How does an antibody grip a surface that offers mostly small polar side chains, exposed backbone and acidic groups, with only scattered hydrophobic patches? That is the problem posed by this site on a STAS domain-containing protein from Rhodobacterales.

The target sequence is: MTEPLVLQPKLDLPAAAPLAEALRGRLDGDVVLDGSQVTQIGALCLQVLLSAATSLRSKGHAMSLTNLSDKVVEQLAQMGFSPETLAEGRG

The starting antibody Fv is: VH: QVELVQSGAEVKKPGESLKISCKGSGYTFAGFKFGWVRQAPGKGLEWMGIILLAPSFIRYSPSFQGQVTISADKSISTAYLQWSSLKASDTAMYYCATSRLWRANFRYWGQGTLVTVSS VL: DIALTQPASVSGSPGQSITISCTGTSSDIGGYNFVSWYQQHPGKAPKLMIYDVSDRPSGVSNRFSGSKSGNTASLTISGLQAEDEADYYCSSHANSSYTYVFGGGTKLTVL

Co-folded model of the target and the binder:
């Protein structure tokens, strides 16, 4: 059963290592990310998510981002991503 | 654009099984989540549950856990709601609704399927 | 039971502004910024009017606005028109487990 990983509110520099650790234990299956608490996302956490998405895709697994506010979606867009392209690992 | 078309009205007897459908068009089905909403006659909206297709994930409202089954067939862009044994209290309008996976709302709604369970 | 509380009815005259309240708890409205409002005319499916507390989908009039304070969200309709007469439901994300809740609904009567 694929329970969602609930993302921390501030995905800033200090959050990157905990996020990477949480994702590392999930790379052998599909991942659902619950962004309901997220208020901001920084470049390092974005790179952690991209790395996980790329790894999952290479193993034939999917990642999805859910429950993102428009404010967070705009932050992704400023870094060149949509929720979909981030989840796909830019293909 | 995005369109949800639900199966037609049903008149059933208590104890009978039923599976109703919601077919989507105008988008890539896997990029959306699907919810089912019940509205008893003269009553308000009740969220029943949600299904994600990639990855596959289902969450039921506690009030409906074990009472219905939500499923989907990605190959024909269709979500389903089913009962193994209908009760008179299942008489209601049933809506399907969808949004993109990353949204926390339901933007697009089907026309509803009226289910009448005569007792 | 985490149903959101709305007044059963509100009324207003054409051209006026009205506000519909939606009260929950810190586990839903107070804890998230994912309040939505749905309009439902008789015999029709609900239509999304407001999402994420205050955002409007394309095609929804700017006469509709949303806000929240603490555990209470509000839908305000300015320049009230006859076609605004409908039932209005708030909803919120509840807990972090993909649980959603609706309010009990408010019947808006114009004149």
């Amino acid at each position: 059963m694929t329970e969602p990983l609930v993302l921390q509110p501030k995905l800033d520099l200090p959050a990157a290592a905990p996020l990477a650790e949480a994702l590392r234990g999930r790379l052998d299956g599909d991942v659902v990310l619950d962004g309901s608490q997220v208020t901001q996302i920084g470049a390092l956490c974005l790179q952690v998510l991209l790395s996980a998405a790329t790894s999952l895709r290479s193993k034939g697994h999917a990642m999805s981002l859910t429950n993102l506010s428009d404010k967070v979606v705009e932050q992704l867009a400023q870094m060149g991503f949509s929720p979909e392209t981030l989840a796909e690992g830019r293909g | 654009q995005v369109e949800l078309v639900q199966s037609g009205a049903e008149v059933k007897k208590p104890g009978e099984s039923l599976k109703i459908s919601c077919k989507g068009s105008g988008y890539t089905f896997a990029g959306f989540k699907f919810g089912w909403v019940r509205q008893a006659p003269g009553k308000g909206l009740e969220w029943m549950g949600i299904i994600l297709l990639a990855p596959s994930f289902i969450r039921y409202s506690p009030s409906f856990q074990g009472q219905v089954t939500i499923s989907a067939d990605k190959s024909i862009s269709t979500a389903y709601l089913q009962w193994s044994s209908l009760k008179a209290s299942d008489t209601a309008m049933y809506y399907c609704a969808t949004s993109r996976l990353w949204r926390a709302n339901f933007r697009y709604w089907g026309q509803g399927t009226l289910v009448t369970v005569s007792s | 039971d985490i149903a959101l509380t709305q007044p059963a009815s509100v009324s207003g005259s054409p051209g006026q502004s009205i506000t519909i309240s939606c009260t929950g708890t810190s586990s839903d409205i107070g804890g998230y910024n994912f309040v939505s409002w749905y309009q439902q005319h008789p015999g029709k499916a609900p239509k999304l009017m407001i999402y994420d507390v205050s955002d409007r989908p394309s095609g929804v009039s700017n006469r509709f606005s949303g806000s929240k304070s603490g555990n209470t969200a509000s839908l305000t309709i300015s320049g009230l028109q006859a076609e605004d007469e409908a039932d209005y439901y708030c909803s919120s994300h509840a807990n972090s487990s993909y649980t959603y809740v609706f309010g009990g609904g408010t019947k808006l009567t114009v004149l």

Every structure and every change in binding described here is predicted rather than measured. Antibody residues carry HC or LC for the heavy or light chain, and residues without a prefix belong to the target. Numbering runs sequentially along each chain. Each candidate is made from, and compared with, the baseline, the best design so far.

## Candidate 1: methionine in CDR-H3

Would HC Trp102→Met be a step backward? Yes, predicted binding worsens. Methionine keeps the backbone hydrogen bonds to Asn67 and Leu68 and still touches Leu68 and Pro83, but trades Val73 for Glu84. A flexible chain probably covers this hydrophobic patch less well than a broad ring.

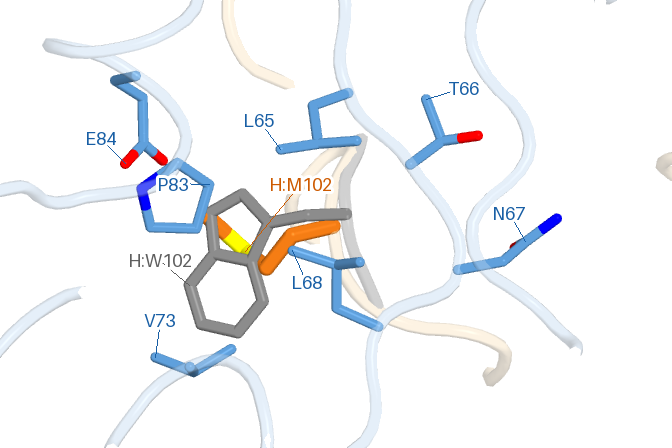
HC Trp102→Met near Leu68, Val73 and Pro83, with the old side chain gray, the new one orange and target residues blue. Here and below, any dashes link polar atoms that lie close in one sampled model; only those that persist from model to model count as bonds in the text.

## Candidate 2: light-chain aromatics

In what direction, if any, would LC Tyr32→Ser/Phe34→Tyr/Tyr51→Asp move binding? Downward, by prediction. The original rings lie against Ser36, Gln37 and the stretch from Asn67 to Asp70. The variant cannot be placed reliably, so lost packing and repulsion from Asp70 are only plausible causes.

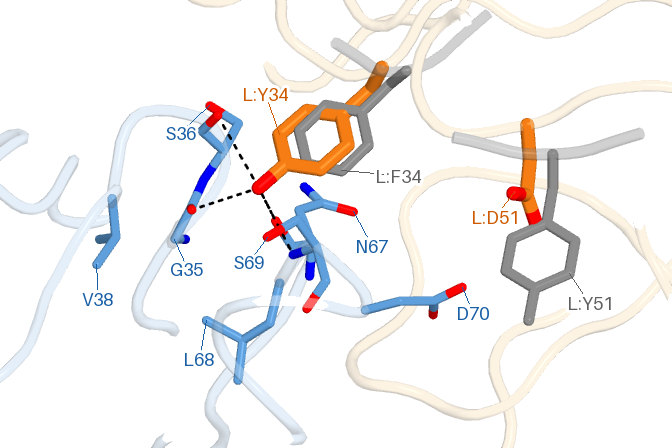
LC Phe34→Tyr/Tyr51→Asp near Ser36, Asn67 and Asp70.

## Candidate 3: leucine in CDR-H3

Does HC Trp102→Leu improve binding, or is it a liability? It is a predicted liability. No dependable structure shows what becomes of tryptophan's contacts with Leu68, Val73 and Pro83. Taken with methionine, the result suggests that hydrophobicity alone is insufficient here.

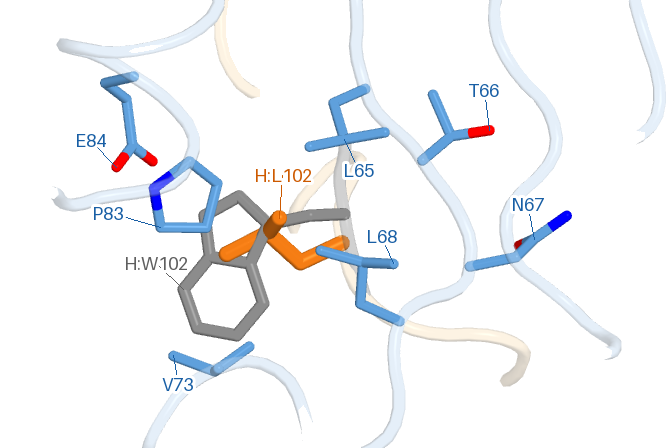
HC Trp102→Leu near Leu68, Val73 and Pro83.

## Candidate 4: around Asp70

Would HC Arg103→Thr with LC Phe34→Tyr/Tyr51→Phe set the binder back? Yes, computed binding is far worse. The mutations remove the charge that pairs with Asp70 and the tyrosine that hydrogen-bonds to it. That may explain the loss, but the new pose is uncertain and no mutation is isolated.

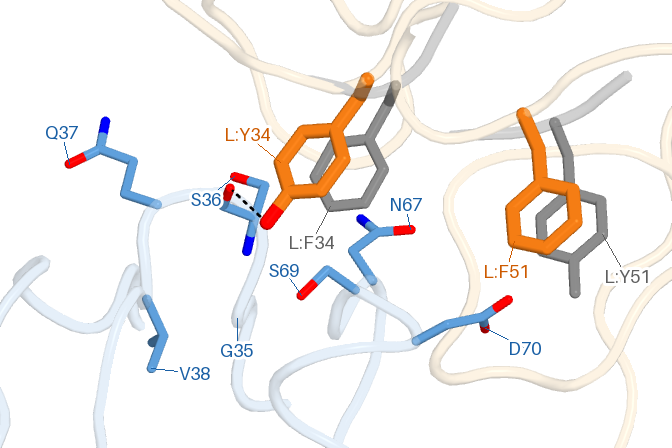
LC Phe34→Tyr/Tyr51→Phe near Ser36, Ser69 and Asp70.

## Candidate 5: threonine in CDR-H2

Which way, if any, would HC Pro55→Thr shift binding? Upward in the model, and this becomes the baseline. Proline rests against Asp30, Val32 and Ser64. Threonine keeps those contacts, reaches Ala62 and Met63, and hydrogen-bonds to Ser64. A small side chain bearing both a methyl and a hydroxyl seems to suit this partly polar strand surface.

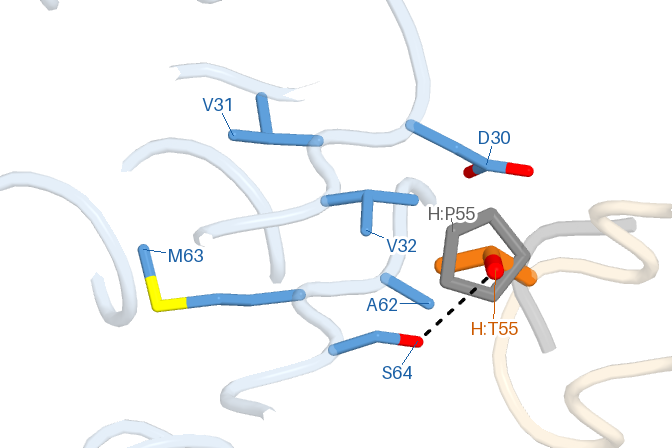
HC Pro55→Thr near Val32, Ala62 and Ser64.

## Candidate 6: charge reversal in CDR-L2

Does LC Asp55→Arg help binding or hurt it? Neither; the prediction is about level, and the baseline stays. An acid close to Asp70 gives way to salt bridges with Asp70 and Glu74. The contacts do not explain the lack of gain, though exposed ion pairs often barely repay the cost of shedding water.

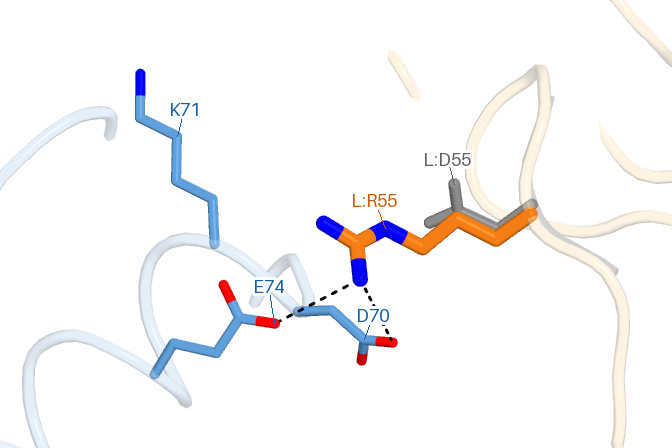
LC Asp55→Arg near Asp70, Lys71 and Glu74.

## Candidate 7: glutamine in CDR-L3

Would LC Tyr98→Gln be a step backward? No, it is a large predicted step forward, and it joins the baseline. Glutamine keeps the hydrogen bond and packing with Thr66 but gives up Pro4, Val32 and Asp34, while LC Ser97 now meets Pro4. Perhaps the slimmer side chain lets the loop settle, although the contacts alone hardly account for so large a gain.

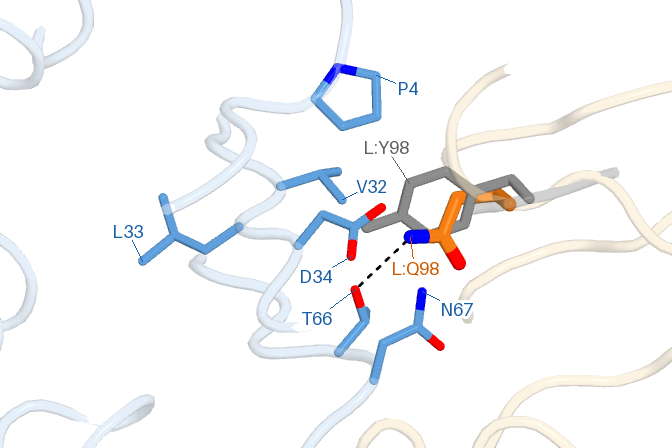
LC Tyr98→Gln near Pro4, Asp34 and Thr66.

## Candidate 8: rings on both chains

In what direction would HC Phe32→His/Trp102→Tyr with LC Gln98→Tyr move binding? The prediction points downward. HC position 32 makes no steady contact either way, and HC Tyr102 keeps tryptophan's contacts while adding Val73. LC Tyr98 returns to Pro4, Val32 and Asp34, and LC Ser97 loses its packing. That reversal of the previous gain is the likeliest cause.

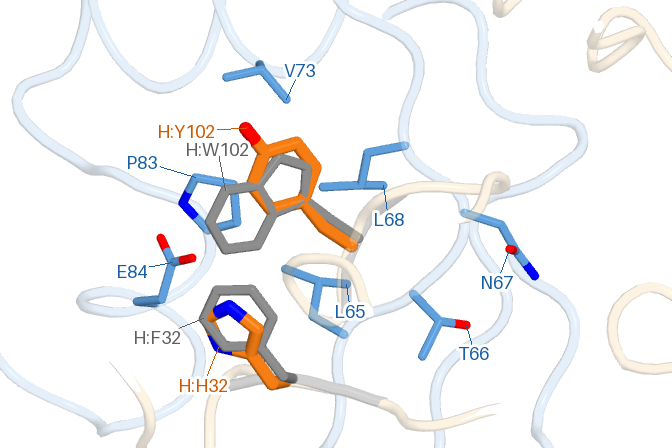
HC Phe32→His/Trp102→Tyr, shown with Leu68, Val73 and Pro83.

## Candidate 9: facing the target's N-terminus

Is HC Arg59→Tyr an improvement or a liability? A liability, as modelled. Tyrosine touches Pro4 and hydrogen-bonds to the Thr2 backbone, but the salt bridge to Glu3 disappears, as does the contact between HC Thr55 and Val32. The new interactions apparently fail to replace the old.

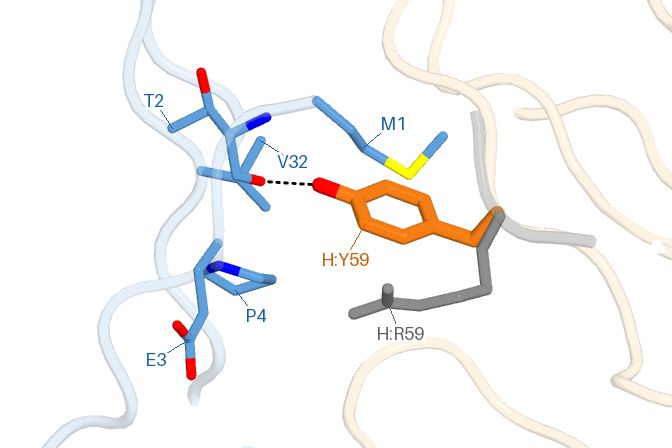
HC Arg59→Tyr near Thr2, Glu3 and Pro4.

## Candidate 10: CDR-H3 and CDR-L2

Would HC Leu101→His/Ala104→Ser with LC Asp52→Gly lose ground? Yes, predicted binding falls steeply. HC position 101 still meets Ser64, and HC position 104 still grazes Asn67. Glycine removes a negative charge near Asp70, while LC Gly31 loses its backbone hydrogen bond to Gln37. These modest changes leave the size of the drop unexplained.

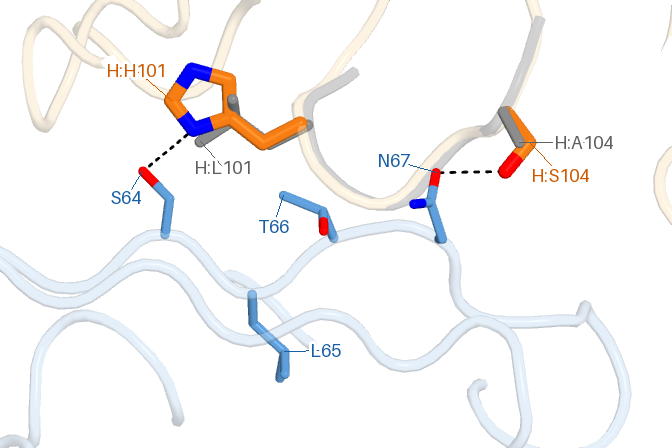
HC Leu101→His/Ala104→Ser near Ser64 and Asn67.

## Candidate 11: polar groups at the centre

Where would HC Leu101→Asn/Trp102→Arg with LC Phe34→Ser take binding? Far downward, by computation. The original side chains cover Ser64, Leu68, Pro83 and Ser36, among others. Making all three polar probably dismantles that packing, though there is no trustworthy pose to confirm it.

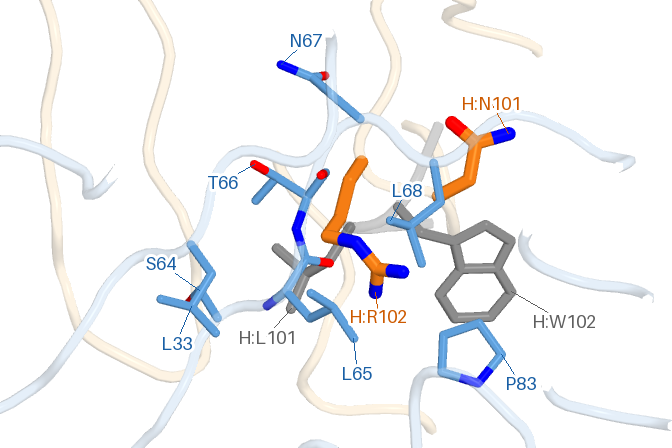
HC Leu101→Asn/Trp102→Arg, laid onto the baseline's pose, near Ser64, Leu68 and Pro83.

## Candidate 12: an amide in CDR-L2

Does LC Asp55→Gln improve binding, or is it a liability? Neither; it is predicted to be about neutral and is not kept. Glutamine removes the like charge beside Asp70 and only brushes that residue. With acid, base and amide performing alike, charge at this position seems to matter little.

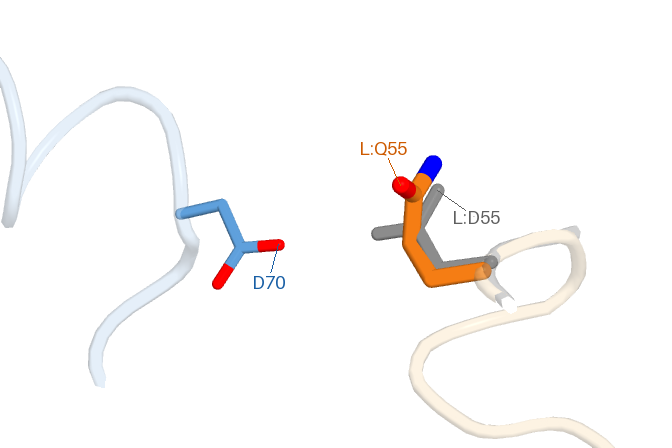
LC Asp55→Gln near Asp70.

## Candidate 13: around the rim

Would HC Phe57→Trp with LC Tyr32→Asn/Asp55→Lys be a step backward? Yes, modelled binding worsens. Tryptophan adds contacts with Met1 and Thr2, and lysine pairs with Asp70, but asparagine abandons Ser36. Light-chain hydrogen bonds to Gln37 and Asp34 also vanish. This combination alone cannot tell us which mutation is responsible.

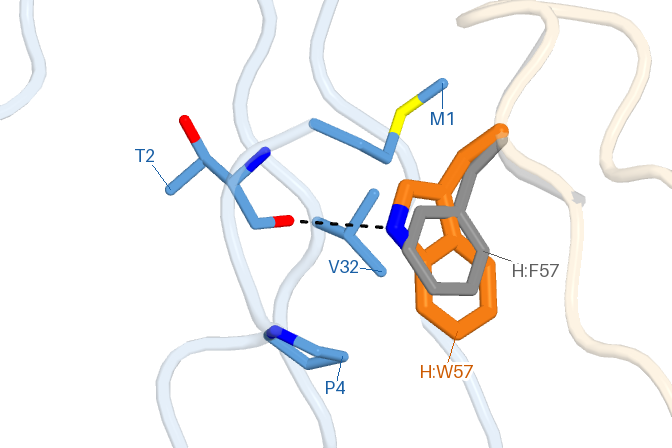
HC Phe57→Trp near Met1, Pro4 and Val32.

## Candidate 14: the CDR-H2 tryptophan alone

In what direction, if any, would HC Phe57→Trp move binding by itself? Downward, the model says. Like phenylalanine, it lies against Pro4 and Val32, and it adds Met1 and a hydrogen bond to the Thr2 backbone. Those contacts do not explain a loss, though holding a flexible terminus still may carry a cost.

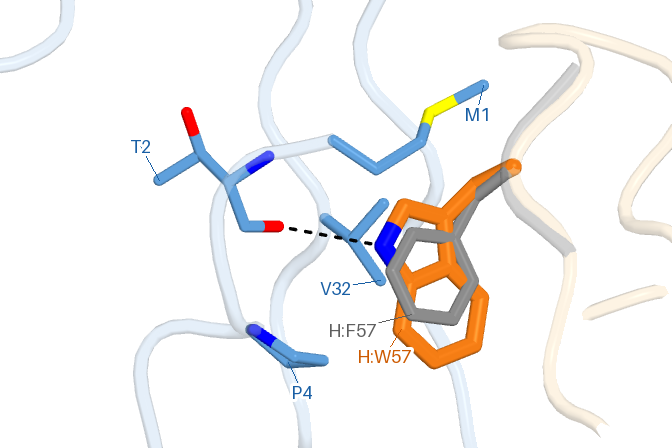
HC Phe57→Trp near Met1, Thr2, Pro4 and Val32.

## Candidate 15: around Asn67

Does HC Leu101→Val/Trp102→Tyr with LC His93→Leu improve binding, or is it a liability? It improves predicted binding and becomes the baseline. HC position 101 shifts from Ser64 to Thr66 and gains a backbone hydrogen bond with Asn67. HC Tyr102 preserves tryptophan's contacts and adds Val73, while LC Leu93 packs against Asn67 where histidine made a hydrogen bond. A closer fit around Asn67 is plausible, but the credit belongs to the set.

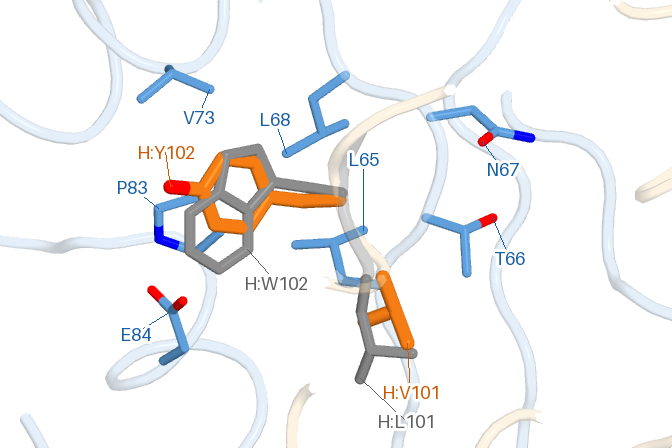
HC Leu101→Val/Trp102→Tyr near Thr66, Asn67, Leu68 and Val73.

## What this target asks for

The best design overall carries HC Pro55→Thr/Leu101→Val/Trp102→Tyr and LC His93→Leu/Tyr98→Gln. It is predicted to bind far better than the start, with a confidently modelled interface.

Its sequence is: VH: QVELVQSGAEVKKPGESLKISCKGSGYTFAGFKFGWVRQAPGKGLEWMGIILLATSFIRYSPSFQGQVTISADKSISTAYLQWSSLKASDTAMYYCATSRVYRANFRYWGQGTLVTVSS VL: DIALTQPASVSGSPGQSITISCTGTSSDIGGYNFVSWYQQHPGKAPKLMIYDVSDRPSGVSNRFSGSKSGNTASLTISGLQAEDEADYYCSSLANSSQTYVFGGGTKLTVL

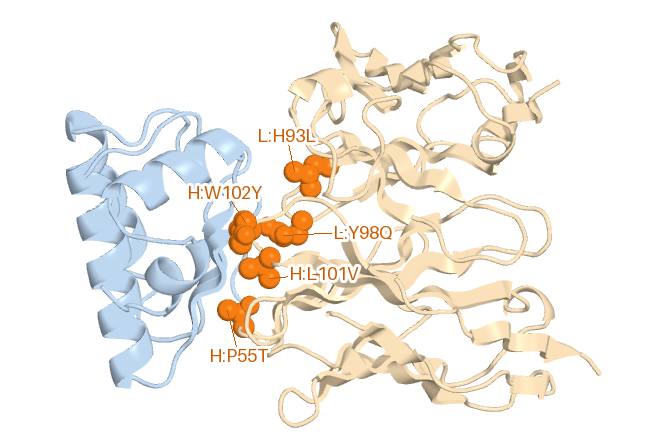
The final complex, with the target pale blue, the antibody pale orange and side chains that differ from the start as orange spheres.

So what do the predictions favor? At the centre, they favor a CDR-H3 backbone paired with Asn67 and Leu68, and an aromatic ring at HC position 102 over Leu68, Val73 and Pro83. Tyrosine serves there in company with HC Val101 and LC Leu93. Along the strands, they favor modest polar side chains, with HC Thr55 meeting Ser64 and LC Gln98 meeting Thr66.

The best model also retains HC Arg59, HC Arg100 and HC Arg103 opposite Glu3, Glu84 and Asp70, although only the first is tested alone. The case for keeping LC Tyr32, LC Phe34 and LC Tyr51 rests on combined mutations. The predictions give no reward for changing the charge at LC position 55, and they argue against methionine or leucine at HC position 102, tryptophan at HC position 57 and tyrosine at LC position 98, even where the larger side chain touches more of the target.